A glutamate on a helix of acetylglutamate kinase from Sphingomonadales stands out in this binding site: all three heavy-chain loops of the starting antibody Fv touch it. Every structure and binding effect described here is computed, and none has been measured.

Target sequence: MAIPVQPRTAPDADAIRSIALKTLNALPAEFRAHLGDVVLIVEEFVDEETLAALGIEHPLDLSGLYHGRPVGDKSSMESGALPDRIHLYRRAILEEWIETGIGLDELVAHVMIHEVGHHFGLSDADMHALEDMVGDA

Starting Fv: VH: EVQLVESGGGLVQPGGSLRLSCAASGFTFSDYSMNWVRQAPGKGLEWVSWIIQGGDMIYYADSVKGRFTISRDNAKNSLSLQMNSLRDEDTAVYYCARETFDSGFPFLDVWGQGTTVTVSS VL: DIQMTQSPSSVSASVGDRVTITCRASQGIIRFLAWYQQKPGKAPKFLIYAADTLQSGVPSRFSGSGSGTDFTLTISSLQPEDFATYYCLQTFSPPYTFGGGTKVEIK

The predicted pose of the binder on its target:
Amino acid sequence: MAIPVQPRTAPDADAIRSIALKTLNALPAEFRAHLGDVVLIVEEFVDEETLAALGIEHPLDLSGLYHGRPVGDKSSMESGALPDRIHLYRRAILEEWIETGIGLDELVAHVMIHEVGHHFGLSDADMHALEDMVGDA
Amino acid sequence: EVQLVESGGGLVQPGGSLRLSCAASGFTFSDYSMNWVRQAPGKGLEWVSWIIQGGDMIYYADSVKGRFTISRDNAKNSLSLQMNSLRDEDTAVYYCARETFDSGFPFLDVWGQGTTVTVSS
Amino acid sequence: DIQMTQSPSSVSASVGDRVTITCRASQGIIRFLAWYQQKPGKAPKFLIYAADTLQSGVPSRFSGSGSGTDFTLTISSLQPEDFATYYCLQTFSPPYTFGGGTKVEIK
Repeated sequence: MAIPVQPRTAPDADAIRSIALKTLNALPAEFRAHLGDVVLIVEEFVDEETLAALGIEHPLDLSGLYHGRPVGDKSSMESGALPDRIHLYRRAILEEWIETGIGLDELVAHVMIHEVGHHFGLSDADMHALEDMVGDA
Repeated sequence: EVQLVESGGGLVQPGGSLRLSCAASGFTFSDYSMNWVRQAPGKGLEWVSWIIQGGDMIYYADSVKGRFTISRDNAKNSLSLQMNSLRDEDTAVYYCARETFDSGFPFLDVWGQGTTVTVSS
Repeated sequence: DIQMTQSPSSVSASVGDRVTITCRASQGIIRFLAWYQQKPGKAPKFLIYAADTLQSGVPSRFSGSGSGTDFTLTISSLQPEDFATYYCLQTFSPPYTFGGGTKVEIK
């Protein structure tokens, strides 16, 4: 496992966002269709209010979060409803990247697919299969 | 009761045009992706086209791309297929089908009875 | 494009027989696979989604299995109303593709 040695080129929010967008574009068609107007937000850490609501003790323990209405409820939306949001928490992602030695592209894709897959109701096994297919693309 | 009813089929000469319609009732049409599927006499099912709930994402089978146009009018609960430059191999029963998305997996759960298109000189 | 190879193309069977139909995808499709039943002159009838999940009202003698590329529809004890043509459909990526169909005929 190598530590990043280029501090000026360390992965920034735009690098993470770029990987996340590539992952979204590689998803099955119905997922992409349902996520067409989703807002992708890269932040340094999750806020304290969200941590408390999720029962998570440390901000480094949450790498991503899908925030939006359940898939069935979107069918009754009118104008003025807020778009779904996918949050990626950069510092948590980078901590995991350093700890595990997994490539950054693979890790961001994993976080994206886990949040999206969970939102659509995929099992853990189905999410892992989707990760393998997207990683090979 | 959930229903899909196709109309607009008929006899047409090669190179001609025809517009199919599918009337939806008994459900919130704008909540569902929609599909056209066809079946030539004595043959299997062939997927033709797909349109997302809002109408802004569309796919076609290669055999019809450039000749067929799928569209929807959510205010009228209507799906359409404009078929141009028709060929003998387009002869088929055309079904509209509702796509349901559950537990992450799409499938075609409700089908109409079909409308017959015959392309013949 | 994802090709679905369905086999056998036909099977002759008697009431009470166990019937197995397979579909193979040309690439992995996870469990984006549905099964349909079609009788002559009728629209297809939806049976199974996600490879293994039965639609409400489908008799329990129907079962599905598989993930990735290899999928199976099984009828554990064939009934007179089960003589029909069966199709698999992949919905992982457009263009969606059907298998070629399996005609289950009375022996």

Numbering is sequential along each chain, with no antibody scheme applied. Binder residues are marked heavy or light, and unmarked residues are the target's. The glutamate is E30. The site runs from P28 to H34 and takes in parts of a second stretch, F120 to M133, along with S75 on a loop.

## Variant 1

Heavy F101E+F105Y with light F92L+P94A ranks far lower than the start. Originally, heavy F101 in CDR-H3 lies against E30, F31, H34 and F120, and heavy F105 against L122 and D126. The two light residues cover P28, A29 and M133. The variant cannot be placed reliably. A new acid beside E30 is a plausible cause, but no substitution is isolated.

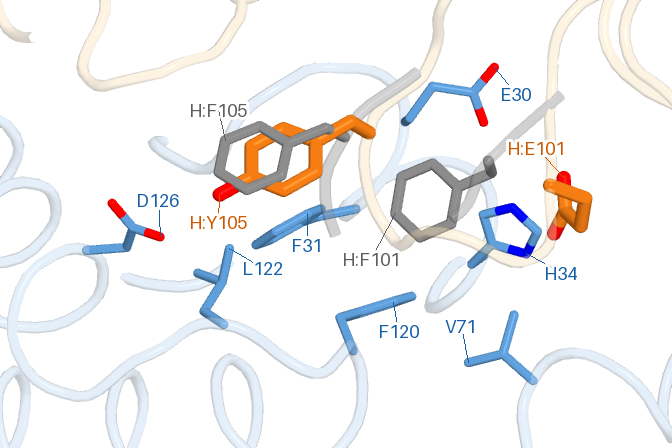
Heavy F101E+F105Y overlaid on the earlier pose near E30, F120 and D126, with old side chains gray, new ones orange and target residues blue. Only one of the repeated predictions is pictured each time, with dashes for its possible hydrogen bonds; the discussion ignores those that don't recur across predictions.

## Variant 2

The predicted effect of heavy D31L+F101V+F105K with light I30L is negative. Both CDR-H3 phenylalanines go, as do heavy D31, which rests on S75, and light I30, which meets D126, A129, L130 and M133. No dependable pose emerges to show which loss matters.

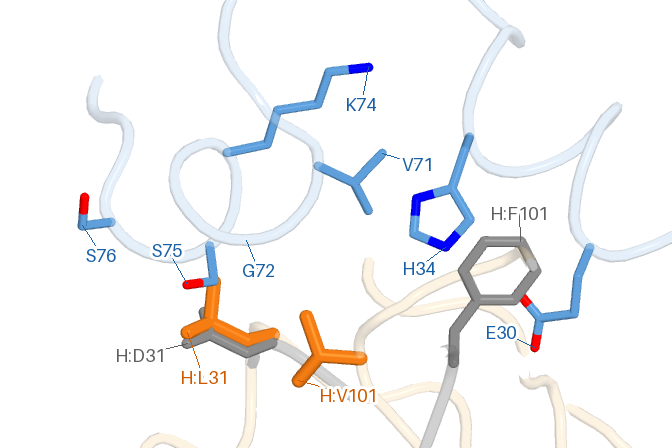
Heavy D31L+F101V overlaid on the earlier pose, near E30, H34 and S75.

## Variant 3

By the model, heavy D31L+I52G+F101V+S103G is far less likely to bind. Heavy I52 loses the side chain that meets A33, while heavy S103 only grazes F120, G121 and L122 to begin with. The new pose is uncertain. Two glycines may loosen the loops, and valine may fill the ring's space poorly.

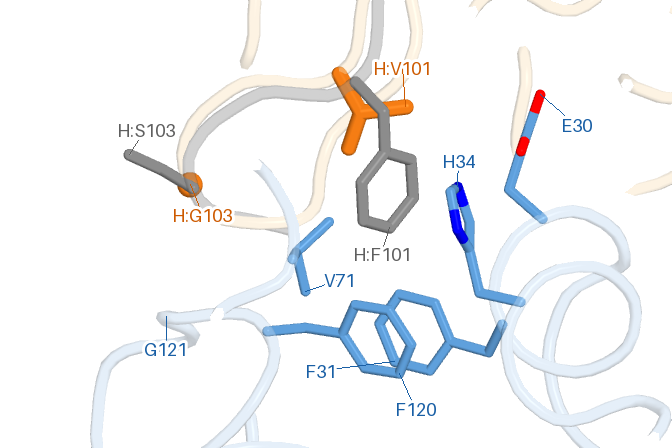
Heavy F101V+S103G overlaid on the earlier pose, near F31, H34, F120 and G121.

## Variant 4

Heavy Q53L is expected to help and becomes the running best. In CDR-H2, the glutamine only brushes H34, whereas leucine settles against A33. Covering that methyl group with a nonpolar side chain probably explains the gain. Meanwhile, heavy M57 shifts from A33 to R32, and heavy W50 loses its hydrogen bond to E30.

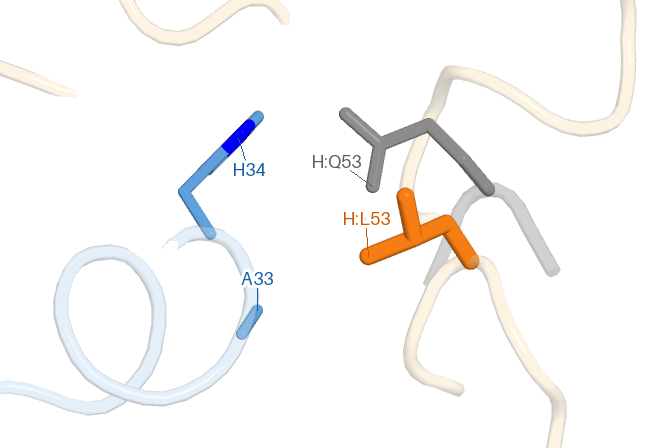
Heavy Q53L beside A33 and H34.

## Variant 5

Heavy F101P ranks far below the running best. The phenylalanine's contacts with E30, F31, H34 and F120 give way to an unresolved pose. This lone substitution shows that the position is sensitive, perhaps because proline lacks the reach and also constrains the loop backbone.

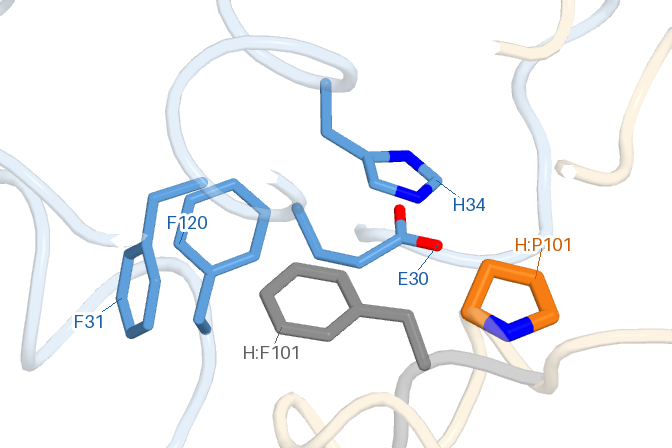
Heavy F101P overlaid on the earlier pose, among E30, F31, H34 and F120.

## Variant 6

Heavy F101W is expected to hurt badly. Tryptophan keeps an aromatic surface to offer F31, H34 and F120, yet the model finds no convincing arrangement for the complex. The double ring may be too bulky for the space phenylalanine occupies.

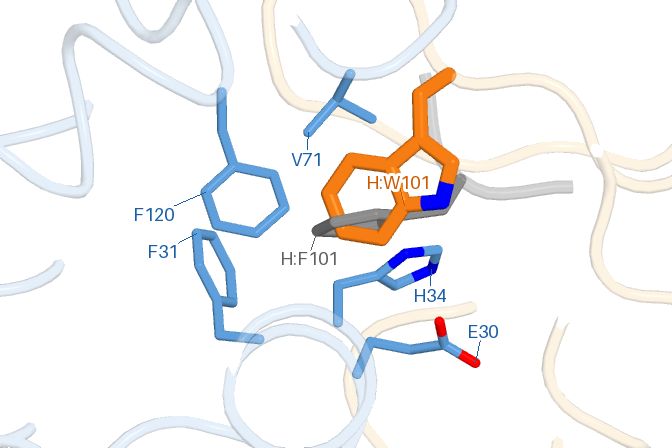
Heavy F101W with E30, F31, H34, V71 and F120.

## Variant 7

For heavy D31L+E99G+F101V+S103G, the predicted effect is strongly negative. In the running best, heavy D31 hydrogen-bonds to the S76 backbone, and heavy E99 presses against the like-charged E30. Any relief from removing that acid seems outweighed, possibly by valine at heavy 101, though the pose is too uncertain to tell.

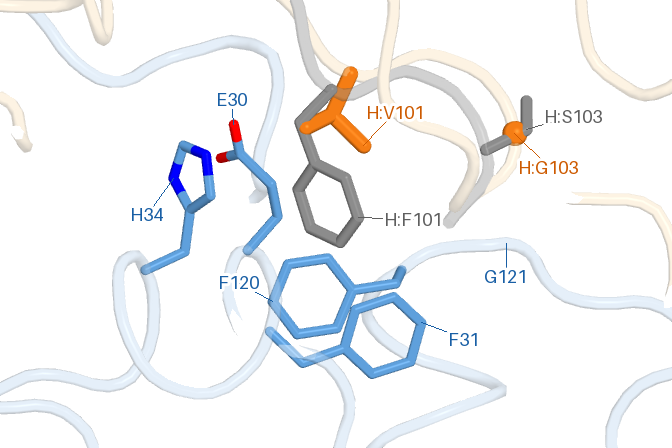
Heavy F101V+S103G with E30, F31, H34, F120 and G121.

## Variant 8

Light F92L ranks higher and joins heavy Q53L in the running best. This CDR-L3 leucine touches P28 and M133 just as phenylalanine does, so its partners alone do not explain the gain. A smaller nonpolar group may simply fit better. Elsewhere, heavy W50 gains contact with E30, heavy M57 leaves R32, and light I30 leaves D126.

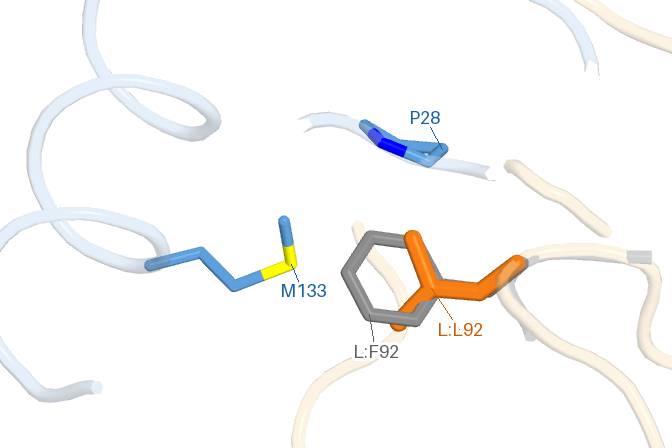
Light F92L beside P28 and M133.

## Variant 9

Heavy E99G+S103P with light I30L+Q55A is less likely to bind, by the model. Heavy G99 gives up the contact with E30, and light 55 has no lasting target contact either way. Heavy P103 now meets G121, light L30 adds M133 to A129 and L130, and heavy L53 reaches H34. These added contacts leave the decline unexplained, although glycine and proline could both disturb CDR-H3.

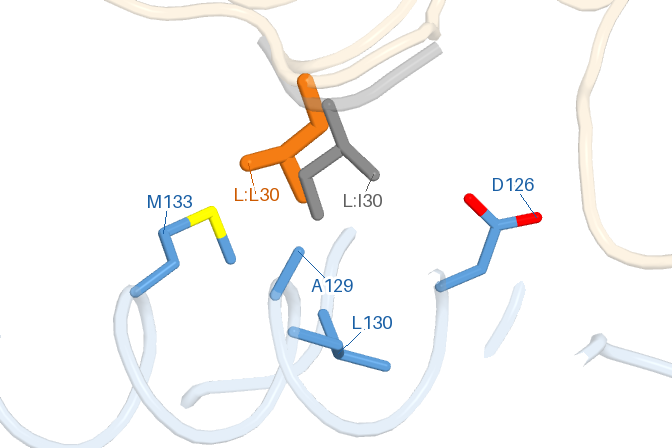
Light I30L with D126, A129, L130 and M133.

## Variant 10

Heavy E99A ranks about level with the running best and is not kept. Alanine removes the like charge near E30 but hardly reaches that residue, so lost packing may cancel the reduced repulsion. Heavy L53 picks up A33 and H34, heavy M57 regains R32, and heavy F105 lets go of L122.

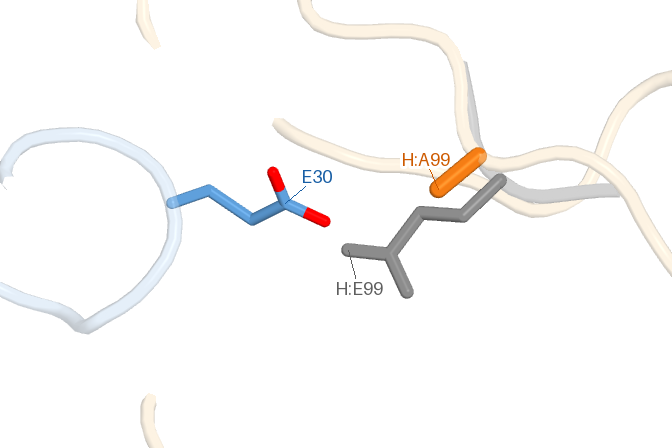
Heavy E99A beside E30.

## Variant 11

Heavy D31L+F101V+S103G+F105K ranks far lower. Heavy D31 and heavy S103 make only glancing contact in the running best, which points suspicion at the two lost rings that cover F31, F120, L122 and their neighbors. Without a trustworthy pose, that remains an inference.

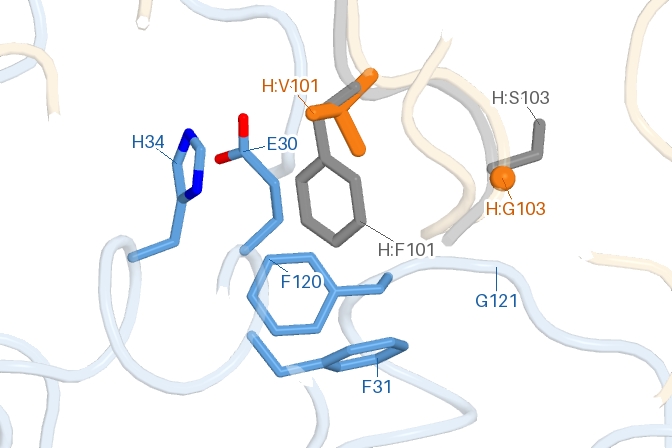
Heavy F101V+S103G overlaid on the earlier pose, near E30, F31, F120 and G121.

## Variant 12

Heavy S33N has a strongly negative predicted effect. In CDR-H1, asparagine hydrogen-bonds to E30 as serine does, but heavy E99 no longer lies against E30. With these neighbors, the longer side chain may crowd the space around the target glutamate.

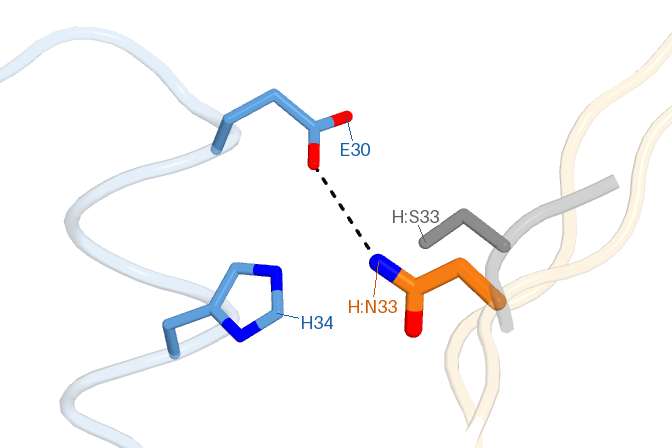
Heavy S33N with E30 and H34.

## Variant 13

Heavy S33N+I52S+E99S+P106A is more likely to bind, by the model, and all four substitutions enter the running best. Heavy S99 replaces a like charge with a hydrogen bond to E30. Heavy N33 keeps its position's hydrogen bond to E30, and heavy A106 keeps the packing there. Heavy S52 only skims A33, but heavy L53 gains that contact and heavy M57 gains A29 and R32.

Smaller neighbors may make room for the asparagine that fares so poorly alone, though no single substitution can take the credit.

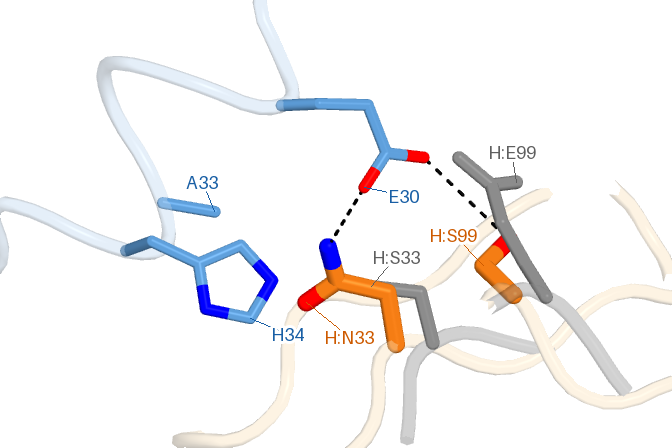
Heavy S33N+E99S with E30, A33 and H34.

## Variant 14

Heavy L53P is expected to hurt. Proline loses leucine's hold on A33, and the hydrogen bond from heavy S99 to E30 also disappears. As with variant 4, this suggests that the position benefits from a nonpolar side chain long enough to reach the helix.

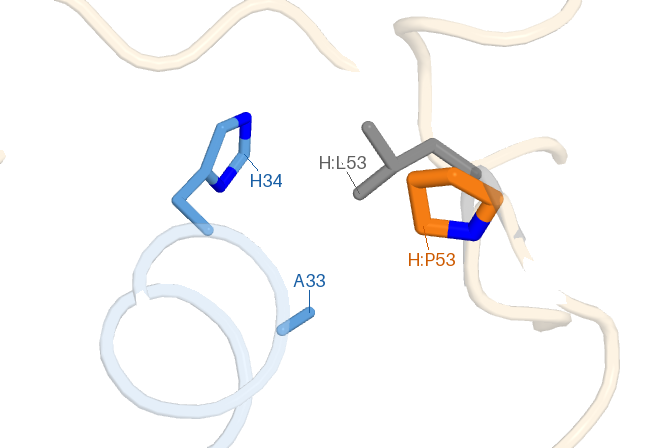
Heavy L53P near A33 and H34.

## Variant 15

With heavy F105E, the design ranks far lower. A neutral ring resting on D126 becomes a carboxylate close to that same acid. Charge repulsion, added to the lost packing, is the likely reason.

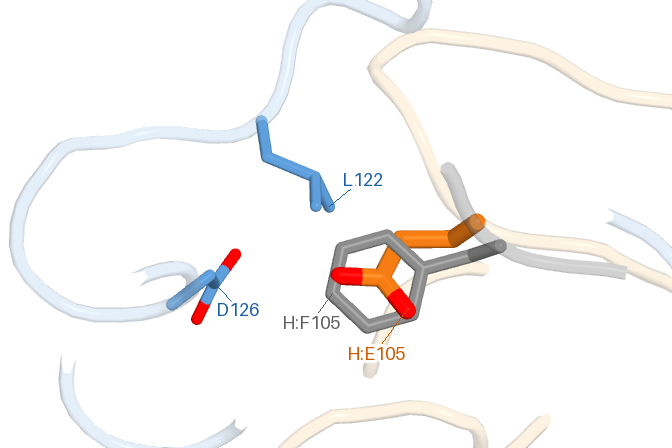
Heavy F105E near L122 and D126.

## Variant 16

The predicted effect of heavy F101M is roughly neutral, and phenylalanine stays. Methionine retains F31, H34 and F120 but not E30, while light L92 loses P28. A flexible nonpolar chain can apparently stand in for the ring.

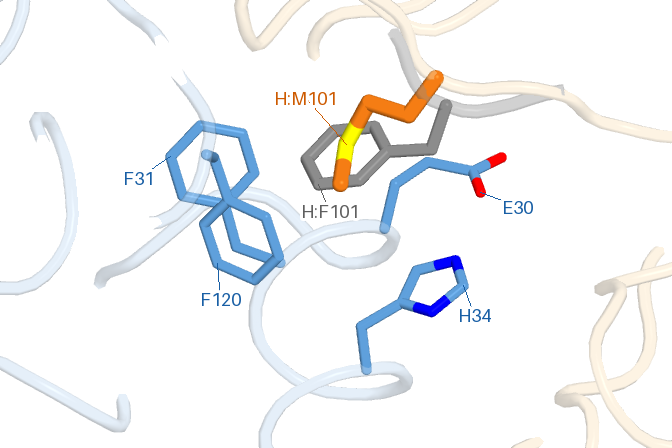
Heavy F101M among E30, F31, H34 and F120.

## Variant 17

Heavy F101L leaves the ranking about unchanged and is not carried forward. Leucine also keeps F31, H34 and F120 and drops E30, and light L92 again loses P28. Size and nonpolar character seem to count for more here than aromaticity.

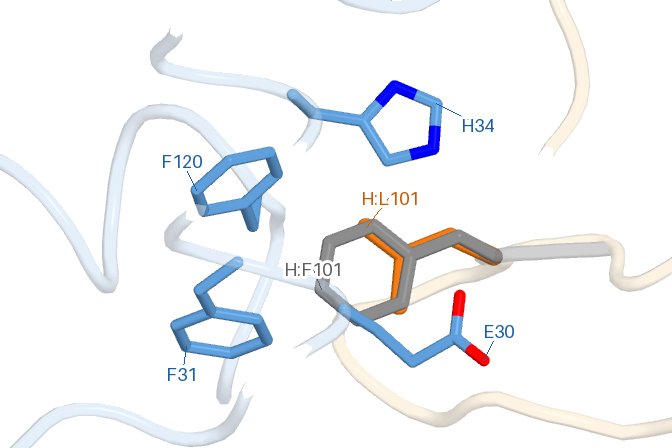
Heavy F101L among E30, F31, H34 and F120.

## The resulting design

The overall best is variant 13, which carries heavy S33N+I52S+Q53L+E99S+P106A and light F92L. It ranks far higher than the start, and its interface is predicted with confidence.

Final Fv: VH: EVQLVESGGGLVQPGGSLRLSCAASGFTFSDYNMNWVRQAPGKGLEWVSWISLGGDMIYYADSVKGRFTISRDNAKNSLSLQMNSLRDEDTAVYYCARSTFDSGFAFLDVWGQGTTVTVSS VL: DIQMTQSPSSVSASVGDRVTITCRASQGIIRFLAWYQQKPGKAPKFLIYAADTLQSGVPSRFSGSGSGTDFTLTISSLQPEDFATYYCLQTLSPPYTFGGGTKVEIK

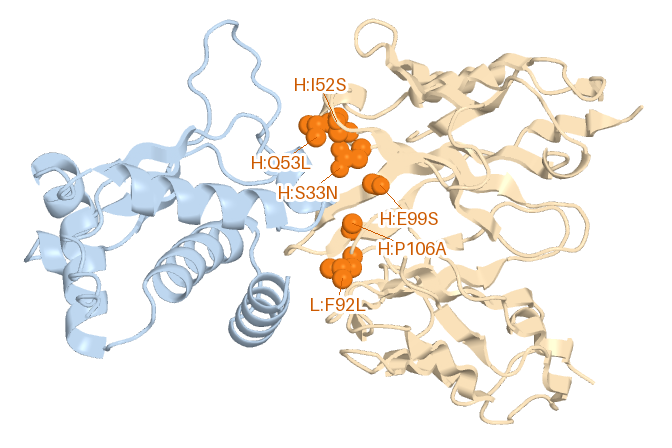
The whole final complex, with the target pale blue, the binder pale orange and side chains that differ from the start as orange spheres.

## What the target wants

The predictions favor neutral hydrogen-bond donors around E30, here heavy N33, heavy W50, heavy S99 and light Y96, with heavy A106 packed alongside. They also favor a medium-to-large nonpolar side chain at heavy 101 against F31, H34 and F120, where phenylalanine, methionine and leucine do about equally well. Leucine is preferred to glutamine or proline at heavy 53, over A33, and to phenylalanine at light 92, by P28 and M133.

At D126, the best model has the ring of heavy F105 and a salt bridge from light R31, while heavy G104 makes a backbone hydrogen bond with F120. No variant tests the last two positions.

The predictions argue against an acid at heavy 105, proline at heavy 53, and proline or tryptophan at heavy 101. Valine at heavy 101 appears only in combinations, all of which rank lower. Asparagine at heavy 33 is disfavored alone yet accepted with smaller residues at heavy 52, 99 and 106, so the side chains around E30 are best chosen together.